Client: The target is a winged helix-turn-helix transcriptional regulator from Pseudonocardiaceae, with this sequence: MSSEAAGLAAYERVAASIRAAVASGELGPGSRLPGNRDLAQQHGVSLPTLQKAVALLQEEGWLVPRASVGVYVSDDPPKDRPAVTLSDLRRAVVELRTAVSVIEERLDRLEGESNG

The starting design is an antibody Fv: VH: EVQLLESGGGLVQPGGSLRLSCAASGFTVSDNKMSWVRQAPGKGLEWVSSIQGNTGKAYYADSVKGRFTISRDNSKNTLYLQMNSLRAEDTAVYYCARASAYSSSPGSALAVWGQGTTVTVSS VL: QAVLTQPASLSASPGASASLTCTLRSGISVLERHIYWYQQKPGSPPQYLLRYFSDSDKQQGSGVPSRFSGSKDASANAGILLISGLQSEDEADYYCMIVYNGDHVFGGGTKLTVL

Folding the sequences together gives this model.
């Protein structure tokens, strides 16, 4: 049975894998990553998917670009996952929509019961 | 064909020094994360030291910090482990290993191992 | 407090399955680690078996039979090496490994006996 959370997009799964490697020190500060095409092949994803994952990791501070050279692990990467990621926000939105739907159902039942 | 061949092991007295070599063929040492892992007689695997490819940054187990130095010579495509102030507990088979290229993992799998070289520290 | 804990020994019958566990220390989540597995037979160097991060991010070592597989048990905070269809040649020592603070950290190893 898969250990990954349901609903994660492919780029989010790739980002999680690379983030874990950086956080653990497998990819130490200043390490150069393979080019995006090679990385995409390694992770079994399309090039656009890999590029989206790398962009997320850059936004979160794990990776930095160096012009004409490539993508590197930040010299001072985060120690832990960011408190809130895009995936976290998507999950929160889904949960809120569900909660709103439940509240709407309860309101409908109460309005039906309290006519009078 | 990717190969690693360790040498330089032997019998040495406590407090002595020894330099292990790991000759690499089929790949470039400076492009790869390289590691030394040891195994005392009848015991499990113990990581000793690693050196990162592009940065050359070295990491050491607490048990060897300050006594052992990992290095490489790119012109000879060879990894070294300089071992100083040797102790009886350093007695082990020392393996040289390459972390897999980033083709199938983030570069931490020790996918290529040498046959090992034996270091015995005894009075 | 050991970073990785493995049972010292495990026995199983030929043809059966063996499930080898590698438990991470409290404070290190198995879900955030690539778990590496190695096999070592007497007199030989270790051999890389596989890496597992998730079902969509895993890697079999070169020449390693598909009856070797990895997984994780999040509730036990453990990596799992499953060996199905046990053969006498699977009798060996098995080590898990993670990278922790830049260090390769091995478990103590499990001696698998195939009776």

How does it sit on the target?

Consultant: It has no reliable pose, so there are no contacts to describe. Every structure and every effect on binding here is a computed prediction, not a measurement. Numbering runs sequentially along each chain, without an antibody numbering scheme, and each candidate is compared with the incumbent, the best design so far.

Client: What happens with heavy N54Q in CDR-H2 and light F53L in CDR-L2?

Consultant: The candidate ranks worse. It lengthens an amide side chain and trades an aromatic ring for a smaller aliphatic group. Neither design has a dependable pose, so contacts cannot explain the difference.

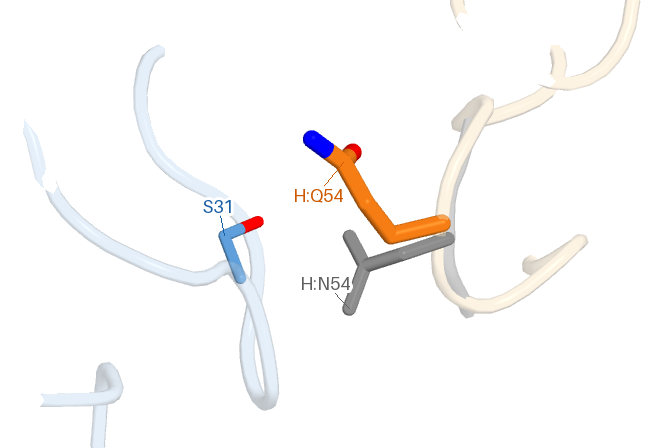
Heavy N54Q near target Ser31, with the old binder laid onto the new pose, the old side chain gray, the new one orange and the target blue. Dashes in these pictures mark polar contacts in a single prediction; the text counts only contacts that most of the models share.

Client: And heavy Q52N/S108I with light E32P?

Consultant: This is predicted to be deleterious. CDR-H2 gets a shorter amide, CDR-H3 exchanges a hydroxyl for a hydrophobic branch, and CDR-L1 loses a charge to proline. The placement remains uncertain, as does the cause, and the starting design stays.

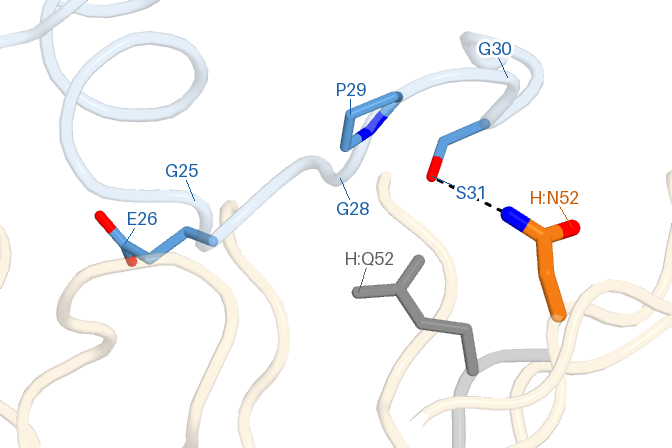
Heavy Q52N with target Gly25, Glu26 and Gly28 through Ser31.

Client: What about heavy K57R/P106W?

Consultant: The modelled interaction gets stronger, and this becomes the incumbent. A defined pose appears, with heavy Arg57 in CDR-H2 against target Pro29 in a loop, and heavy Trp106 in CDR-H3 against target His43 in a helix. Both new side chains offer broad, flat surfaces that may help seat the antibody, though their contributions cannot be separated.

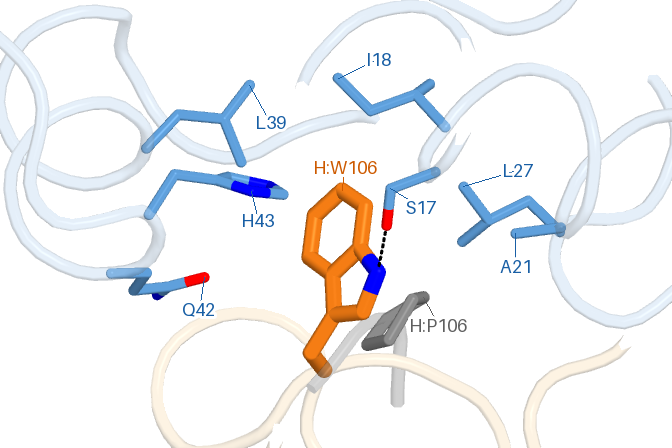
Heavy P106W among target Ala21, Leu27, Leu39 and His43.

Client: From there, how does heavy Q52N/Y102F/W106P fare?

Consultant: It ranks worse, and the pose becomes unreliable. In the incumbent, heavy Gln52 hydrogen-bonds to target Ser31, heavy Tyr102 in CDR-H3 rests on target Leu33 and Pro34, and heavy Trp106 meets target His43. Shortening the amide, dropping the hydroxyl or removing the indole could each be responsible.

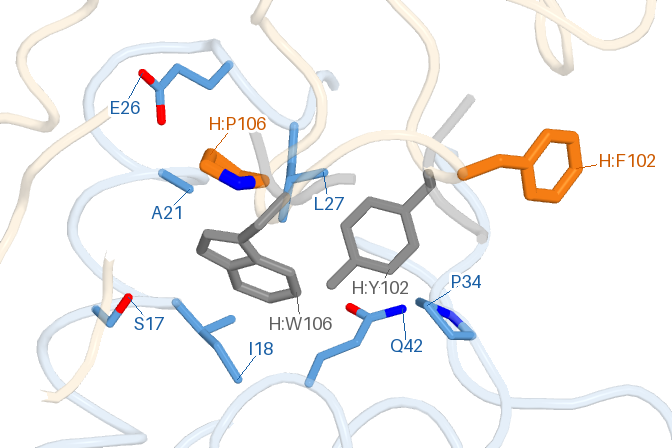
Heavy Y102F/W106P laid onto the earlier pose, near target Ala21, Leu27, Pro34 and Gln42.

Client: What does light F53T do alone?

Consultant: The modelled interaction gets much weaker. Light Phe53 lies across target Ala16, Ser17 and Ala20, and with threonine there is no trustworthy pose. Those small residues leave an open helix face, which a broad ring probably covers much better than a short polar branch.

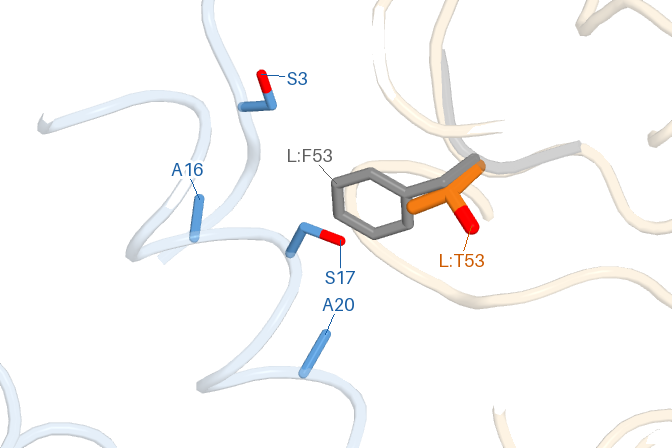
Light F53T laid onto the earlier pose, beside target Ala16, Ser17 and Ala20.

Client: How about heavy W106H with light H34Q?

Consultant: That candidate ranks far worse and loses its defined placement. The incumbent's heavy Trp106 contacts target His43. Its light His34, in CDR-L1, hydrogen-bonds to the side chain and backbone of target Ser17 and also presses against target Ala21 and Glu26. Both substitutions reduce ring surface, which may matter at either site.

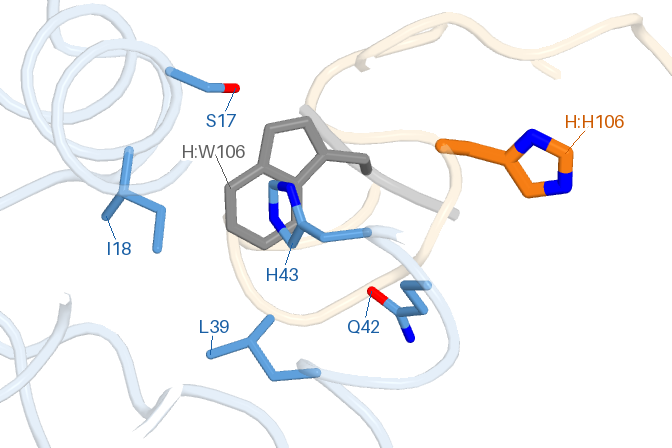
Heavy W106H laid onto the earlier pose, near target Leu39, Gln42 and His43.

Client: And light G102Y, in CDR-L3?

Consultant: It is predicted to be beneficial and is carried forward. The glycine makes a backbone-to-backbone hydrogen bond with target Ser24. Light Tyr102 keeps that bond and adds packing against target Gly25 and Pro29. The gain plausibly comes from laying a ring over loop surface that glycine, having no side chain, leaves uncovered.

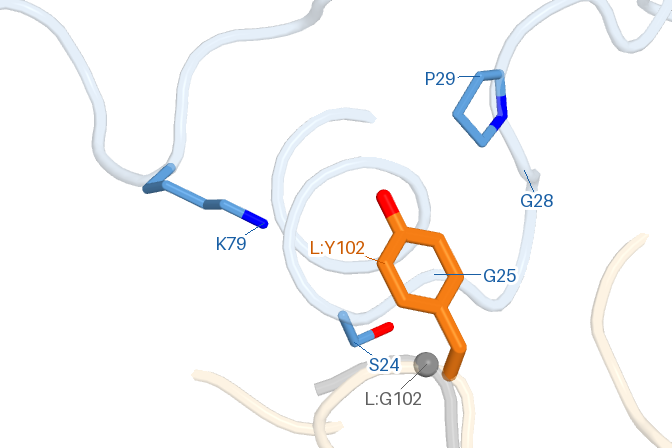
Light G102Y with target Ser24, Gly25, Gly28 and Pro29.

Client: What comes of heavy S105T with light H34F/Y100H?

Consultant: This ranks better, and all three enter the incumbent. Light Phe34 gives up histidine's hydrogen bonds to target Ser17 but still lies against target Ser17, Ala21 and Glu26, suggesting that ring packing suffices there. Heavy residue 105 still only grazes target Pro34 and Gln42, as light residue 100 does target Ser24. Elsewhere, light Asn101 gains a backbone hydrogen bond with target Ser24, while heavy Trp106 leaves target His43. No single substitution can take the credit.

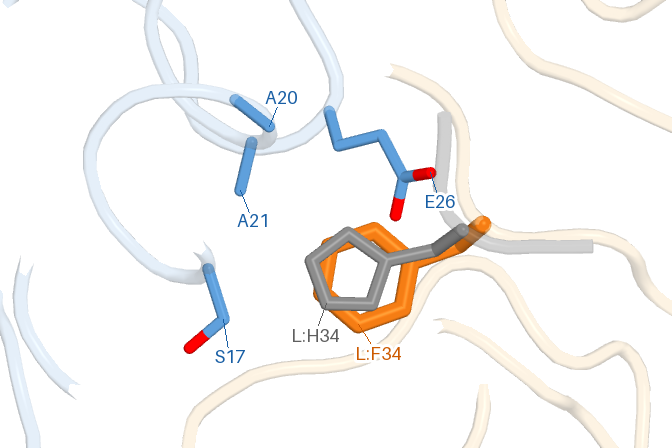
Light H34F beside target Ser17, Ala20, Ala21 and Glu26.

Client: How do heavy Q52H/S104R and light V99A compare?

Consultant: Together they are predicted to be strongly deleterious. Heavy His52 lacks glutamine's hydrogen bond to target Ser31, and heavy Arg104, like the serine before it, only skims the target. Light residue 99 shifts its packing from target Gly25 and Glu26 to Ser24 and Glu26. Hydrogen bonds from heavy Asn54 to target Gly30 and from light Asn101 to target Ser24 also disappear, so the disturbance seems to spread along the loop.

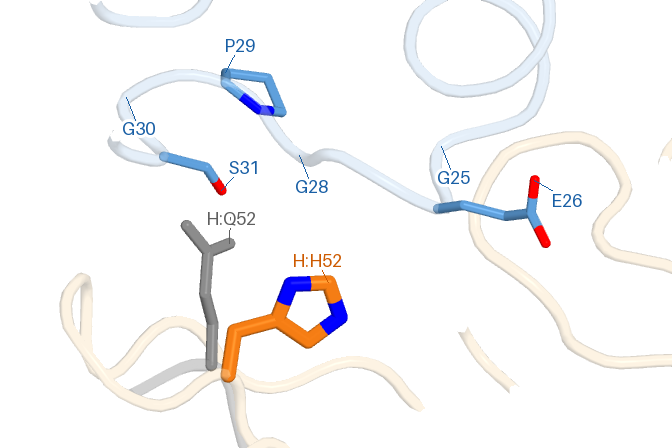
Heavy Q52H near target Gly25, Glu26, Gly28 and Ser31.

Client: What about heavy Q52P/Y59V with light F34V?

Consultant: The modelled interaction becomes far weaker, with no settled pose. Proline cannot reproduce the hydrogen bond from heavy Gln52 to target Ser31, and valine offers less surface than light Phe34 does to target Ser17, Ala21 and Glu26. Heavy Tyr59 only brushes target Gly28 and Pro29, but its loss may contribute too.

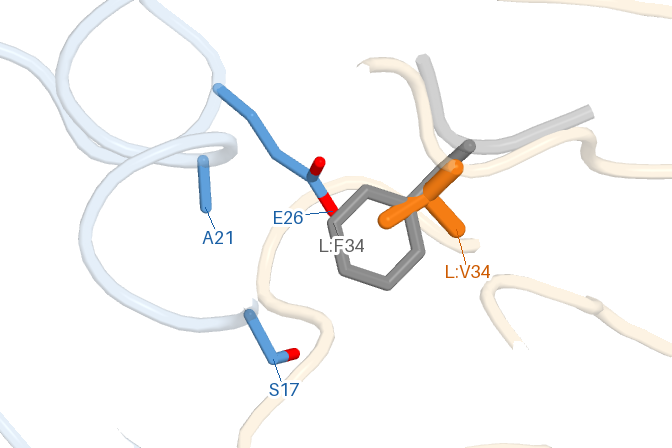
Light F34V with target Ser17, Ala21 and Glu26.

Client: And heavy S103N with light Y36F/H100G?

Consultant: It ranks far worse and cannot be placed reliably. Heavy Ser103 and light His100 have only marginal contacts, with target Gln42 and Ser24 respectively, whereas light Tyr36 in CDR-L1 packs against and hydrogen-bonds to target Glu26. Taking a hydroxyl away from that carboxylate is a plausible cause, though it is not isolated here.

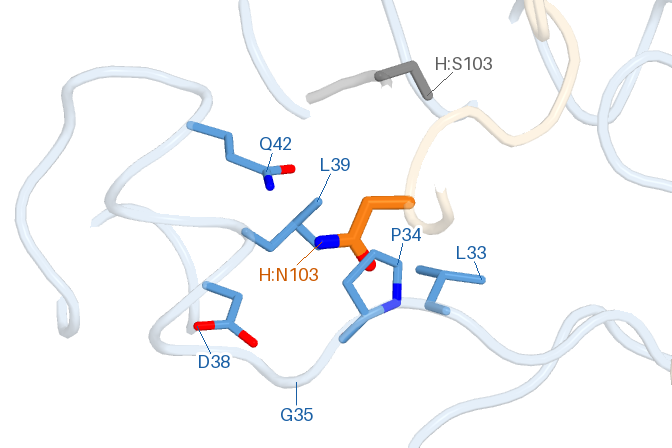
Heavy S103N laid onto the earlier pose, near target Pro34, Asp38 and Gln42.

Client: What does heavy S103D do by itself?

Consultant: It is predicted to be neutral, so the incumbent stays. The serine's glancing contact with target Gln42 goes, the aspartate finds no steady partner, and light Tyr102 picks up target Gly28. This CDR-H3 position appears to contribute little.

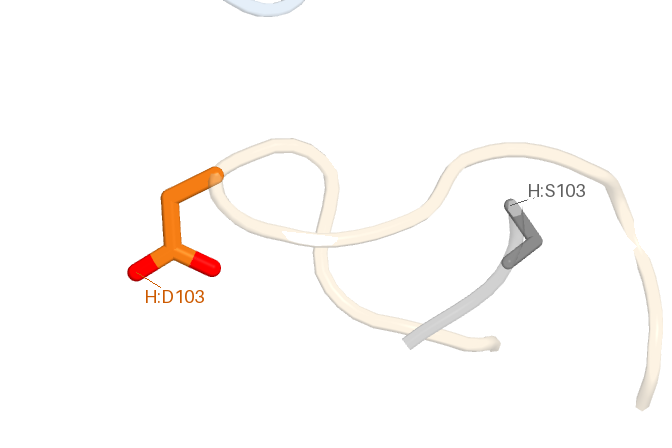
Heavy S103D, with the old binder laid onto the new pose and no target residue close enough to draw.

Client: How does heavy N54D/S108K with light D57I fare?

Consultant: The combination is predicted to be highly deleterious, and the pose becomes uncertain. Each substitution alters a hydrogen-bonding residue: heavy Asn54 bonds to the backbone of target Gly30, heavy Ser108 to target Glu26, and light Asp57 in CDR-L2 to target Ser17. Aspartate lacks asparagine's donor group, lysine may be too long despite its complementary charge, and isoleucine's side chain cannot hydrogen-bond. Any of these could account for the drop.

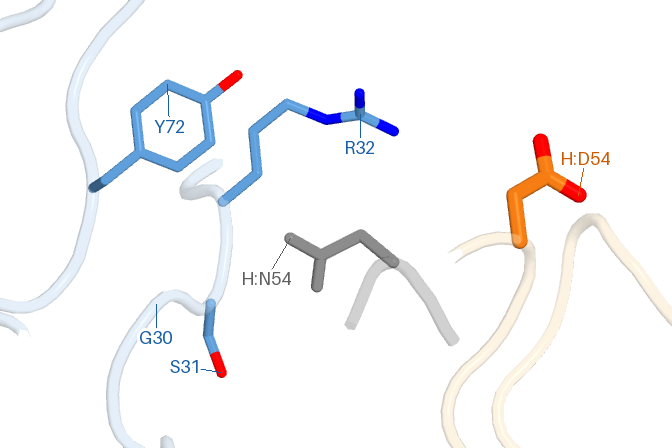
Heavy N54D laid onto the earlier pose, with target Gly30, Ser31, Arg32 and Tyr72.

Client: And heavy T55S with light E32N/V99T?

Consultant: The candidate ranks worse. Heavy Thr55 in CDR-H2 rests on target Gly30, while serine, a methyl group smaller, merely grazes target Pro29. Light Thr99 keeps valine's contacts with target Gly25 and Glu26 but makes them more polar, and light residue 32 stays at the fringe of target Ala20. Lost nonpolar packing may outweigh the new contacts, heavy Trp106 against target Leu39 and a backbone hydrogen bond from heavy Ser108 to target Glu26.

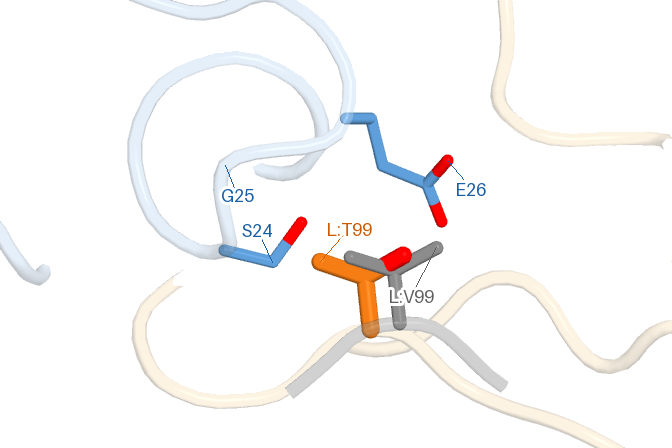
Light V99T beside target Ser24, Gly25 and Glu26.

Client: What happens with light F53L on its own?

Consultant: The modelled interaction gets much weaker. The phenylalanine's packing on target Ala16, Ser17 and Ala20 gives way to an undefined pose. Leucine is hydrophobic yet fares poorly, as threonine does, so this patch probably favors the ring's size and flatness beyond mere hydrophobicity.

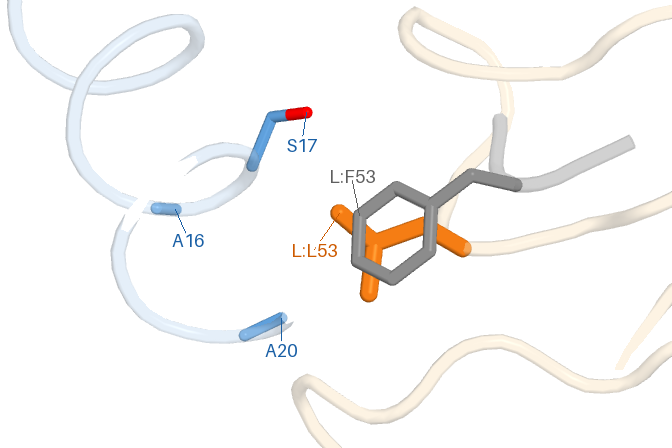
Light F53L with target Ala16, Ser17 and Ala20.

Client: What about heavy S108I with light E32F?

Consultant: This ranks worse. Heavy Ile108 touches target Glu26 but cannot make serine's hydrogen bond to it. Light Phe32 reaches target Asp88, in place of glutamate's faint contact with target Ala20, and heavy Trp106 gains target Leu39. Both substitutions put nonpolar groups beside acidic residues, which may cost more than the added packing returns.

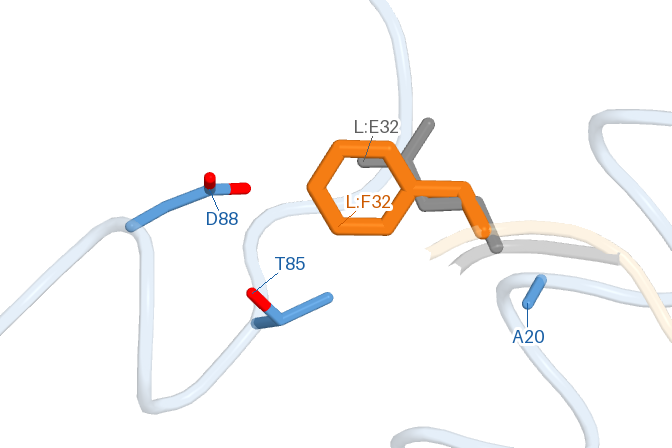
Light E32F near target Ala20, Thr85 and Asp88.

Client: And heavy Q52D?

Consultant: The modelled interaction gets stronger, and the substitution is kept. Heavy Asp52 loses glutamine's hydrogen bond to target Ser31 and only brushes target Gly28 and Ser31, but nearby heavy Asn54 gains a hydrogen bond to the backbone of target Arg32. The benefit may be indirect, through a better fit of CDR-H2. The other replacements at heavy 52 all come with further substitutions, so they cannot show whether size or charge matters.

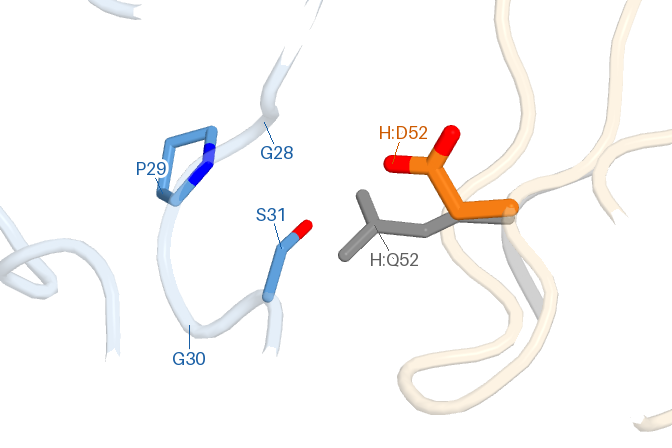
Heavy Q52D beside target Gly28, Pro29, Gly30 and Ser31.

Client: Which design is best overall?

Consultant: The one carrying heavy Q52D/K57R/S105T/P106W and light H34F/Y100H/G102Y. It ranks far better than the start, and its interface is predicted with moderate confidence. Its sequence is: VH: EVQLLESGGGLVQPGGSLRLSCAASGFTVSDNKMSWVRQAPGKGLEWVSSIDGNTGRAYYADSVKGRFTISRDNSKNTLYLQMNSLRAEDTAVYYCARASAYSSTWGSALAVWGQGTTVTVSS VL: QAVLTQPASLSASPGASASLTCTLRSGISVLERFIYWYQQKPGSPPQYLLRYFSDSDKQQGSGVPSRFSGSKDASANAGILLISGLQSEDEADYYCMIVHNYDHVFGGGTKLTVL

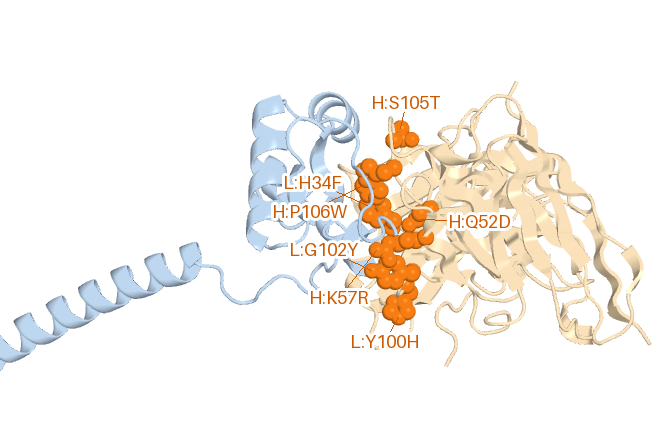
The final complex, with the target pale blue, the binder pale orange and side chains that differ from the start as orange spheres.

Client: So what does this target want from a binder?

Consultant: The predictions favor aromatic rings over its small helix residues and its glycine-rich loop. The clearest cases are light Phe53 on target Ala16, Ser17 and Ala20, and light Tyr102 on target Gly25 and Pro29. Light Phe34 on target Ser17 and Ala21 fits the pattern, as does heavy Trp106, which ends up on target Ala21, Leu27 and Pro34, though their support comes from combined substitutions.

Around those rings, the predictions favor well-placed hydrogen bonds: light Tyr36 to target Glu26, light Asp57 to target Ser17, and the backbones of light 101 and 102 to target Ser24. In CDR-H2, heavy Asn54 and Arg57 engage the target backbone at Pro29, Gly30 and Arg32, with aspartate preferred to glutamine at heavy 52. Heavy Thr55 and light Val99 supply compact packing on the same loop.

They argue most directly against a smaller, nonaromatic residue at light 53. More tentatively, they disfavor removing the rings at light 34 and heavy 106, or stripping hydroxyl partners from target Glu26. Heavy 103, at the margin, appears to accept either serine or aspartate.